Target, Ribonuclease P protein component from Chloroflexota: MRRAQRLRHRQEFAAVYRRGRPYRSDLLALRALRTGHEPSRFGFAVRQALGNAVVRNRVKRRLREAVRSLPVAAGWDLVLNARAGAVEAEYHQLRAEVSKLMARAGVLEDGKGTAG
Starting design, a nanobody numbered sequentially along its chain: QVQLQESGGGLVQAGGSLRLSCAASERTDSIFLMGWFRQGPGKEREFAAAILWDVGYTYYADSVKGRFTISRDNDKNTVYLQMNSLKPDDTAVYYCAASSGHNVRRVRGRSAYDYWGQGTQVTVSS

Predicted structure:
């Protein structure tokens, strides 16, 4: 994932948490803030309670990969938070939940897809 | 590694219908986008339709919108292309394609797809 597509500073995350619309699933939570700016930017959060740094970084890498595989539209700041079940989830489970949250939030390109 | 097997091609008169199928040899956990490309006589391989596996979103080339419908069967790791109101210009080899997650902002482009089938001939007579 390119550096320009990353939320990196505390203030950027705070804006998304304060002003973004929330969406939840069993494994993840998404906050989506329409910014109008390009490119869309992504933040990934895993609480310290969910594991040590190795565990948390693995979850973040898998979420980044799942997001990279999706046609996310421009103009958004997005934060994904891992819930407890995400630590032990299979990659395809994480990817499926990322996909569904992004679709619910209306952030996928061409948001008129045929829901299956 | 994923192997894709197309079926359902054949000869049909203009105005007729065909349904193509493409089965993936592996579980869908490594595949998130599947679709169909086609190559007519003397033409480049071009996008026809795709489906985003996890949520069922569909994408179509303008030339096939309203006539073709892509769908999936999660239990069989299979994607279908229902082709209605076929025209002679639809004559082509149809290739199934699948993506494992690279370069997906261009769903309609060949570079988004990592795995390809051998192709199935569709011939539409006047």
């Amino acid at each position: 994932m390119r550096r320009a597509q990353r939320l990196r500073h505390r203030q950027e995350f705070a804006a998304v948490y304060r002003r973004g619309r929330p969406y939840r699933s069993d494994l993840l939570a998404l906050r989506a803030l329409r910014t109008g700016h390009e490119p869309s930017r992504f933040g990934f959060a895993v609480r310290q309670a969910l594991g040590n740094a190795v565990v948390r970084n693995r979850v973040k890498r898998r979420l980044r990969e799942a997001v990279r595989s999706l046609p996310v539209a421009a103009g958004w700041d997005l934060v994904l938070n891992a819930r407890a079940g995400a630590v032990e989830a299979e990659y395809h489970q994480l990817r499926a939940e990322v996909s569904k949250l992004m679709a619910r939030a209306g952030v996928l390109e061409d948001g008129k897809g045929t829901a299956g | 590694q994923v192997q894709l097997q197309e079926s359902g091609g054949g000869l049909v008169q203009a105005g007729g219908s065909l349904r193509l199928s493409c089965a993936a040899s592996e579980r869908t956990d490594s595949i998130f986008l599947m679709g169909w490309f086609r190559q007519g006589p003397g033409k480049e391989r071009e996008f026809a339709a795709a489906i985003l596996w996890d949520v069922g979103y569909t994408y179509y080339a303008d030339s096939v919108k309203g006539r073709f419908t892509i769908s999936r069967d999660n239990d069989k790791n299979t994607v279908y292309l229902q082709m209605n109101s076929l025209k002679p210009d639809d004559t082509a080899v149809y290739y199934c394609a699948a993506s494992s997650g690279h370069n997906v902002r261009r769903v309609r482009g060949r570079s988004a797809y990592d795995y390809w089938g051998q192709g199935t001939q569709v011939t539409v007579s006047s």
Every structure and every outcome described here is computed by a model; none has been measured in a laboratory.

What happens to the nanobody when four CDR2 substitutions arrive together: leucine 52 to methionine, aspartate 54 to glutamate, tyrosine 57 to arginine and threonine 58 to aspartate? The design is inferior by the score, so the starting design remains the baseline. There, the binder's Leu52 rests on target Pro71, Asp54 forms a salt bridge with target Arg95, and Tyr57 covers target Ala103 and Leu108. The model no longer settles on a dependable arrangement for the variant. A likely contributor is arginine 57, which brings positive charge close to target Lys100, but the four changes can't be separated.

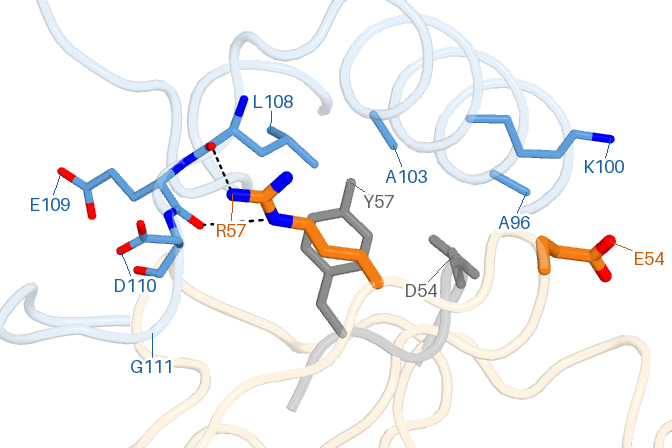
Tyrosine 57 to arginine and aspartate 54 to glutamate, with the old side chains gray, the new ones orange, and target residues including Ala96, Lys100, Ala103 and Leu108 blue. Only one of the repeated predictions is pictured each time, with dashes for its possible hydrogen bonds; only those that persist from model to model count as bonds in the text.

Can CDR1 and CDR2 change along with CDR3, through isoleucine 31 to leucine, aspartate 54 to serine, glycine 56 to aspartate and valine 104 to proline? By the score this design is inferior, and the baseline stands. Asp54 had paired with target Arg95 and lain against Ala96, while Val104 covered target Ser69 and Leu70. None of these contacts can be read with confidence in the variant. Serine has no charge to offer Arg95, which may be part of the problem.

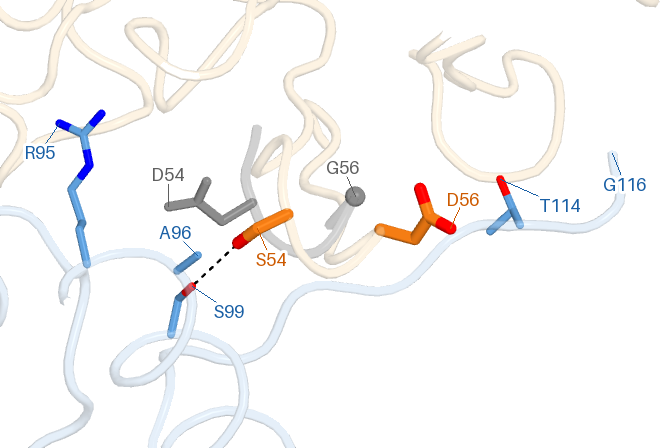
Aspartate 54 to serine and glycine 56 to aspartate, near target Arg95, Ala96, Ser99, Thr114 and Gly116.

Does a quieter pair matter, isoleucine 31 to leucine in CDR1 with serine 111 to alanine in CDR3? The design is about level with the baseline by the score, and the baseline is kept. Ile31 only grazes target Arg95, and Ser111 has no lasting contact with the target. Leucine and isoleucine are the same size and equally greasy, so a small effect is unsurprising.

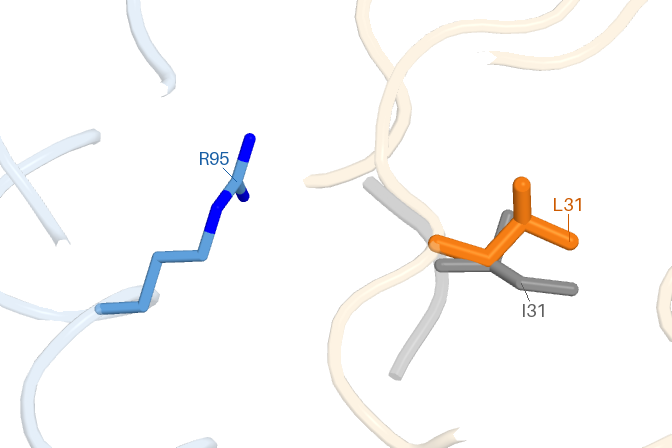
Isoleucine 31 to leucine, with target Arg95.

What follows from serine 30 to proline in CDR1, aspartate 54 to leucine in CDR2, and glycine 101 to asparagine with arginine 105 to histidine in CDR3? This one is inferior by the score and is not carried forward. Ser30 and Gly101 had touched the target only lightly, and Arg105 not steadily at all. Asp54 had the most to lose: its salt bridge to target Arg95. Leucine cannot form one, a probable factor in a result shared among four substitutions.

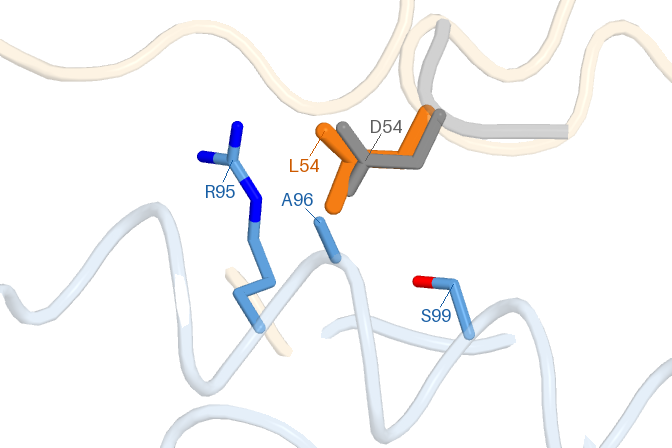
Aspartate 54 to leucine, the variant laid onto the earlier design's pose, with target Arg95, Ala96 and Ser99.

How does the nanobody respond to threonine 28 to tyrosine in CDR1 and tyrosine 59 to glutamine in CDR2? The score places it below the baseline, an inferior design, so nothing changes. Thr28 had no steady partner on the target, whereas Tyr59 lay against target Asp110. The model gives no trustworthy placement for either replacement. Glutamine lacks an aromatic ring, which may cost contact at position 59, although the bulky new tyrosine 28 could also be involved.

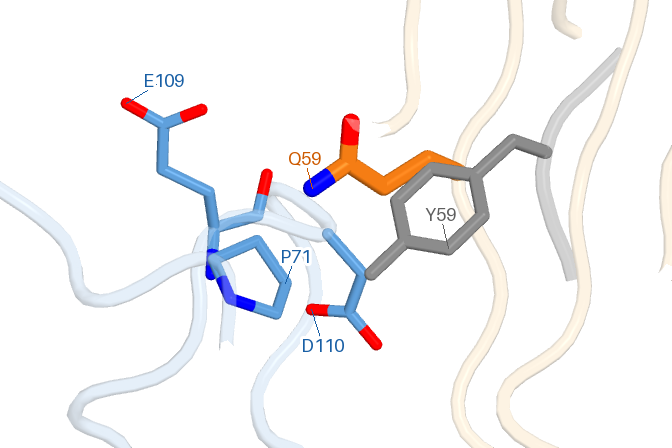
Tyrosine 59 to glutamine, with target Pro71, Glu109 and Asp110.

What if threonine 28 becomes valine and serine 30 lysine in CDR1, while serine 100 becomes leucine and valine 104 threonine in CDR3? This design is superior by the score and becomes the new baseline. Lys30 now makes a hydrogen bond to target Arg95 through its backbone, and Leu100 comes into light contact with the same residue. Thr104 gives up valine's packing on target Ser69 and Leu70, but its side chain hydrogen-bonds to the backbone of Ser69. The unchanged Phe32 also reaches Leu70. The added contacts fit the predicted gain, without showing which substitution matters most.

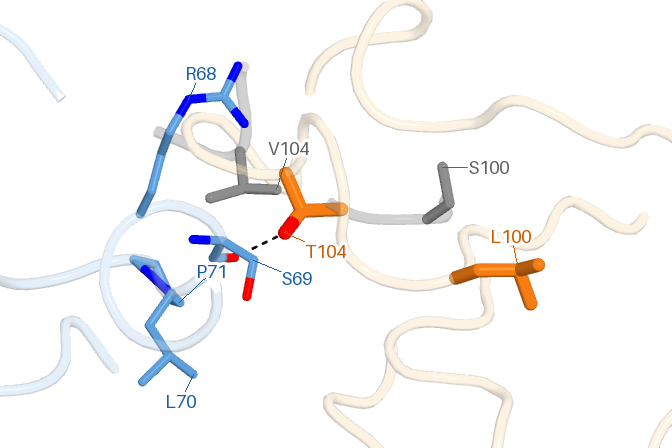
Valine 104 to threonine and serine 100 to leucine, with target Arg68, Ser69, Leu70 and Pro71.

Are two acidic positions open to close relatives, with aspartate 29 to glutamate in CDR1 and aspartate 54 to asparagine in CDR2? Together they make an inferior design by the score, and the baseline holds. Asp29 had packed against target His92 and hydrogen-bonded to Arg95 through its backbone; Asp54 had its salt bridge to Arg95. The variant has no reliable pose. Asparagine is close to aspartate in size but uncharged, so the lost attraction to Arg95 is a reasonable suspect.

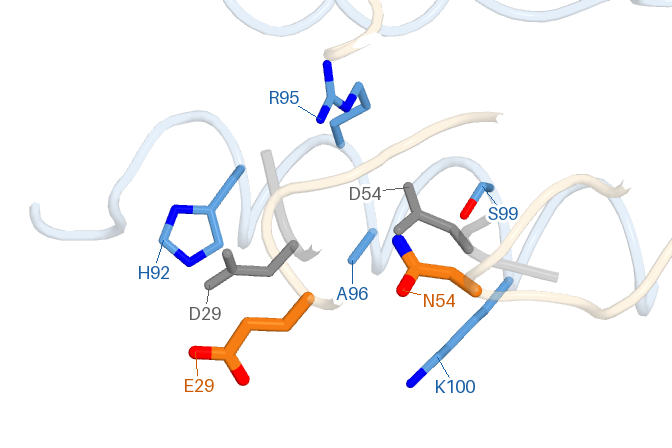
Aspartate 54 to asparagine and aspartate 29 to glutamate, with target His92, Arg95, Ala96, Ser99 and Lys100.

What do lysine 30 to serine, aspartate 54 to serine, threonine 104 to aspartate and arginine 106 to serine do as a set? They give a far inferior design by the score, and it is dropped. The baseline's contacts from Lys30 and Asp54 to target Arg95, and from Thr104 to Ser69, are no longer confidently modelled. Arg106 had no steady contact to lose. Removing the charge at position 54 again offers a partial explanation, though three other substitutions accompany it.

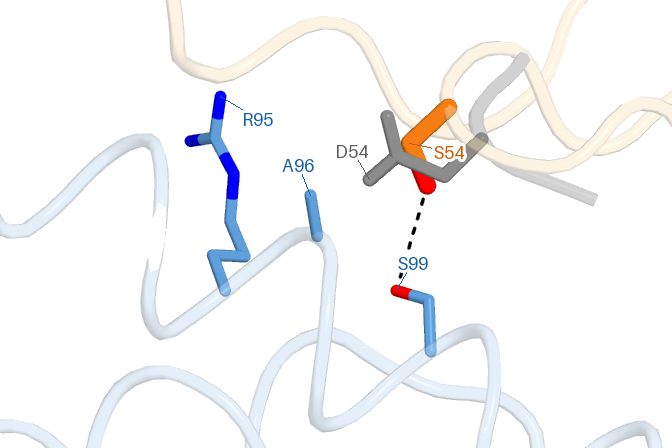
Aspartate 54 to serine, with target Arg95, Ala96 and Ser99.

And if, in CDR3, threonine 104 goes back to valine while arginine 106 becomes glutamate? The design is superior by the score, and it takes over as the baseline. Val104 exchanges threonine's hydrogen bond for packing on target Ser69, and the neighboring Arg105 now lies against target Arg68. Glu106 itself touches nothing steadily. Still, swapping a positive charge for a negative one may suit a target surface rich in arginine and lysine.

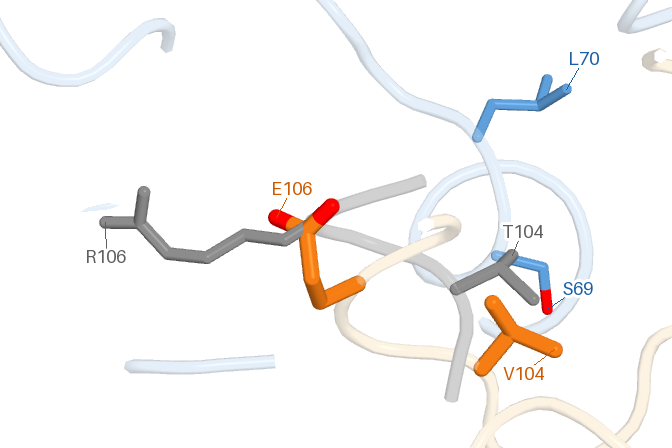
Threonine 104 to valine and arginine 106 to glutamate, with target Ser69 and Leu70.

Could CDR2 exchange its side chains, with aspartate 54 to tyrosine and tyrosine 57 to valine? By the score the result is far inferior, leaving the baseline in place. In that baseline Asp54 packs on target Ala96, and Tyr57 spans target Ala103, Leu108, Glu109 and Asp110. The variant's interface cannot be placed with confidence. Valine is much smaller than tyrosine and probably cannot cover the same stretch, while tyrosine 54 adds bulk and removes a negative charge.

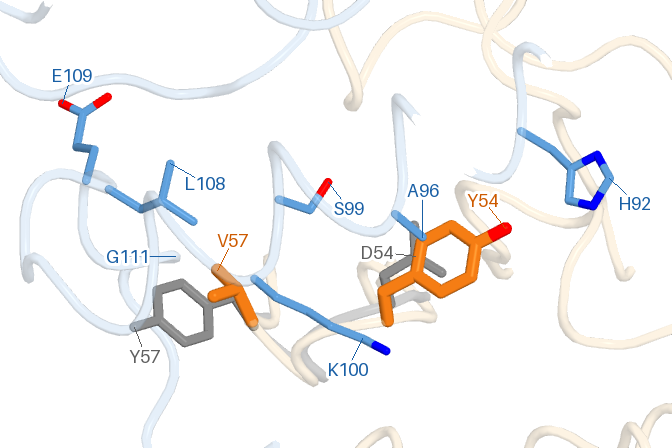
Tyrosine 57 to valine and aspartate 54 to tyrosine, with target His92, Ala96, Ser99, Lys100, Leu108, Glu109 and Gly111.

How much changes with tyrosine 57 to phenylalanine in CDR2 plus glycine 101 to threonine, valine 104 to tyrosine and arginine 105 to lysine in CDR3? A great deal: the design is far inferior by the score, and the baseline stays. Tyr57 had its broad contact with the target's 103 to 110 region, Gly101 a backbone hydrogen bond to target Ser69, Val104 packing on Ser69, and Arg105 packing on Arg68. All become uncertain. Tyrosine 104 is far bulkier than valine and may crowd that spot, but the blame cannot be assigned.

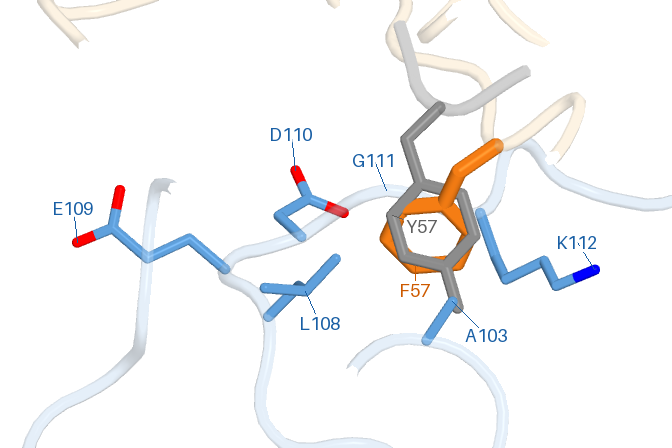
Tyrosine 57 to phenylalanine, with target Ala103, Leu108, Glu109, Asp110, Gly111 and Lys112.

What becomes of the design with arginine 27 to alanine in CDR1, threonine 58 to alanine and tyrosine 59 to arginine in CDR2, and glycine 101 to lysine in CDR3? It is far inferior by the score and goes no further. Tyr59 had packed on target Pro71 and Glu109, with its side chain hydrogen-bonded to the backbone of Glu109. Thr58 and Gly101 had backbone hydrogen bonds to target Gly111 and Ser69; Arg27 had no steady contact. Arginine has no aromatic ring, so it may be a poor stand-in for Tyr59.

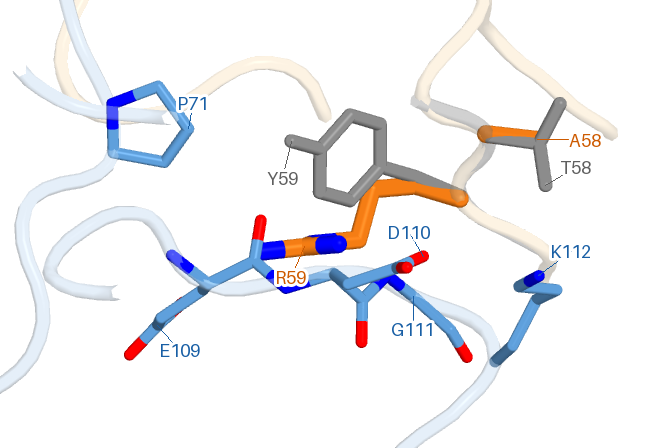
Tyrosine 59 to arginine and threonine 58 to alanine, the variant laid onto the earlier design's pose, with target Pro71, Glu109, Asp110, Gly111 and Lys112.

Would small polar residues serve in CDR3, with valine 104 to serine and glutamate 106 to serine? The score says far inferior, and the baseline is retained. Here the model does give a readable pose: Ser104 leaves target Ser69 for Arg68, and Arg105 loses its packing on Arg68. Serine is smaller and less greasy than valine, which fits the weaker contact. Losing the negative charge at position 106 may add to the harm.

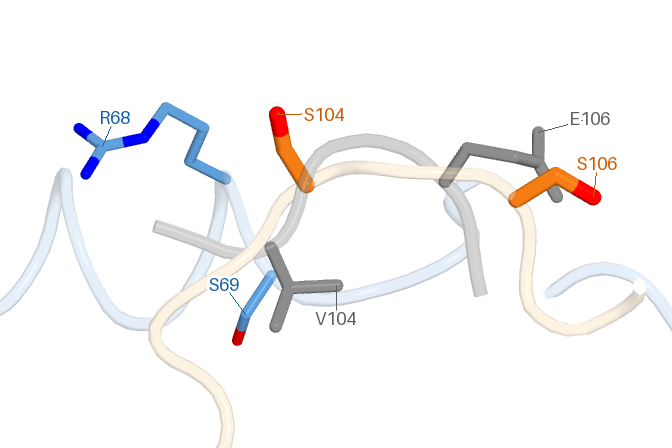
Valine 104 to serine and glutamate 106 to serine, with target Arg68 and Ser69.

Can CDR2 take leucine 52 to lysine together with tyrosine 59 to histidine? The pair is far inferior by the score, so the baseline remains. Leu52 had packed on target Leu70, and Tyr59 on Pro71 and Glu109. Neither replacement is confidently placed. A charged lysine is a poor match for greasy Leu70, and histidine's ring is smaller than tyrosine's; either could contribute.

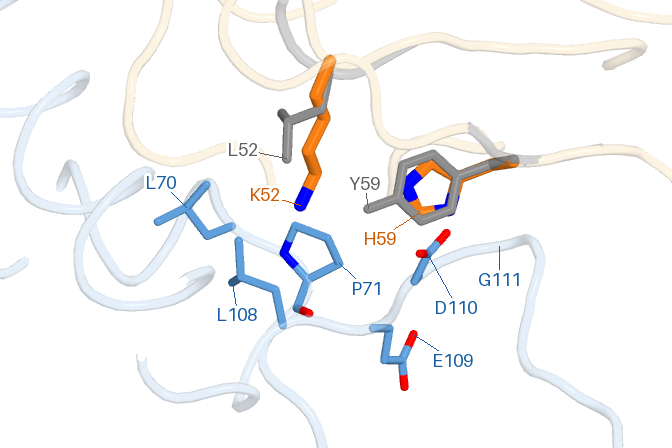
Tyrosine 59 to histidine and leucine 52 to lysine, the variant laid onto the earlier design's pose, with target Leu70, Pro71, Leu108, Glu109, Asp110 and Gly111.

What does isoleucine 31 to leucine do when paired with asparagine 103 to serine in CDR3? This design is inferior by the score and is set aside. Leu31 gains a backbone hydrogen bond to target Arg95, but position 103 loses its own backbone hydrogen bond to target Glu65, and Val104 no longer packs on Ser69. The losses in CDR3 appear to outweigh the gain in CDR1.

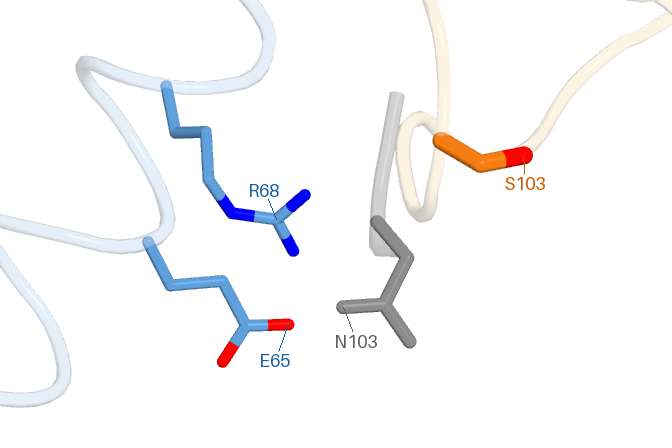
Asparagine 103 to serine, with target Glu65 and Arg68.

And when isoleucine 31 to leucine is paired instead with leucine 33 to phenylalanine, also in CDR1? The design is far superior by the score and becomes the baseline. Leu31 still only brushes target Arg95, and Phe33 has no steady target contact, so neither explains the gain directly. The whole pose shifts, however. The side chain of Asn103 now hydrogen-bonds to the backbone of target Arg68 and packs on Ser69, and framework Lys65 reaches the backbone of Thr114. Some older packing by Tyr59 and Val104 is lost. Perhaps the larger phenylalanine resettles the loops from within.

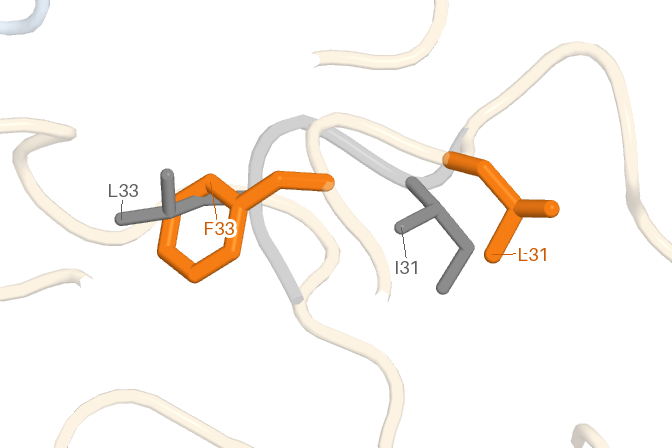
Isoleucine 31 to leucine and leucine 33 to phenylalanine, with no target residue close enough to be drawn.

That last design is the overall best, far superior to the starting one by the score: QVQLQESGGGLVQAGGSLRLSCAASERVDKLFFMGWFRQGPGKEREFAAAILWDVGYTYYADSVKGRFTISRDNDKNTVYLQMNSLKPDDTAVYYCAASLGHNVREVRGRSAYDYWGQGTQVTVSS

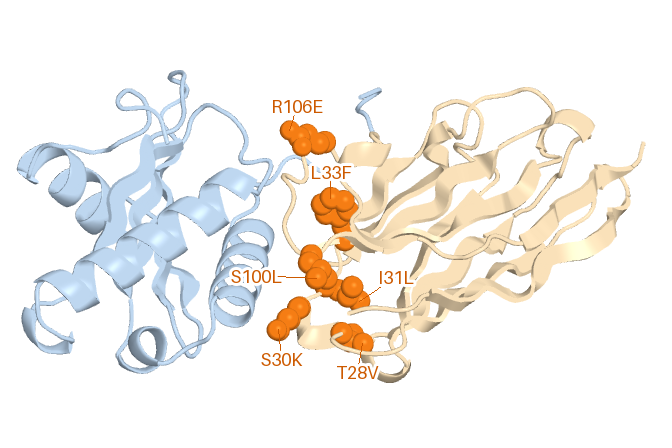
The whole final complex, with the target pale blue, the binder pale orange, and side chains that differ from the start shown as orange spheres.

What, then, does this target want from a binder? The predictions favor a negative charge at position 54, facing target Arg95 and Ala96. Every replacement there, even glutamate, is inferior, though always in company. They also favor tyrosines at 57 and 59 along target residues 108 to 111. Arginine, valine and phenylalanine fail to improve the first, and glutamine, arginine and histidine the second, again never alone.

In CDR3, a compact, greasy valine at 104 looks best beside glutamate 106. Threonine also served in one superior combination, while proline, aspartate, tyrosine and serine all appear in inferior ones. Asparagine 103 seems worth keeping. In CDR1, Asp29, Lys30 and Phe32 gather around target His92, Arg95 and Ser69. Leucine 31 alone probably matters little, which points toward phenylalanine 33, a residue that may help by supporting the loops rather than by touching the target.

The predictions advise against giving up the acid at 54, trimming the CDR2 tyrosines, or placing a charge at position 52, where leucine meets the greasy Leu70 and Pro71 region.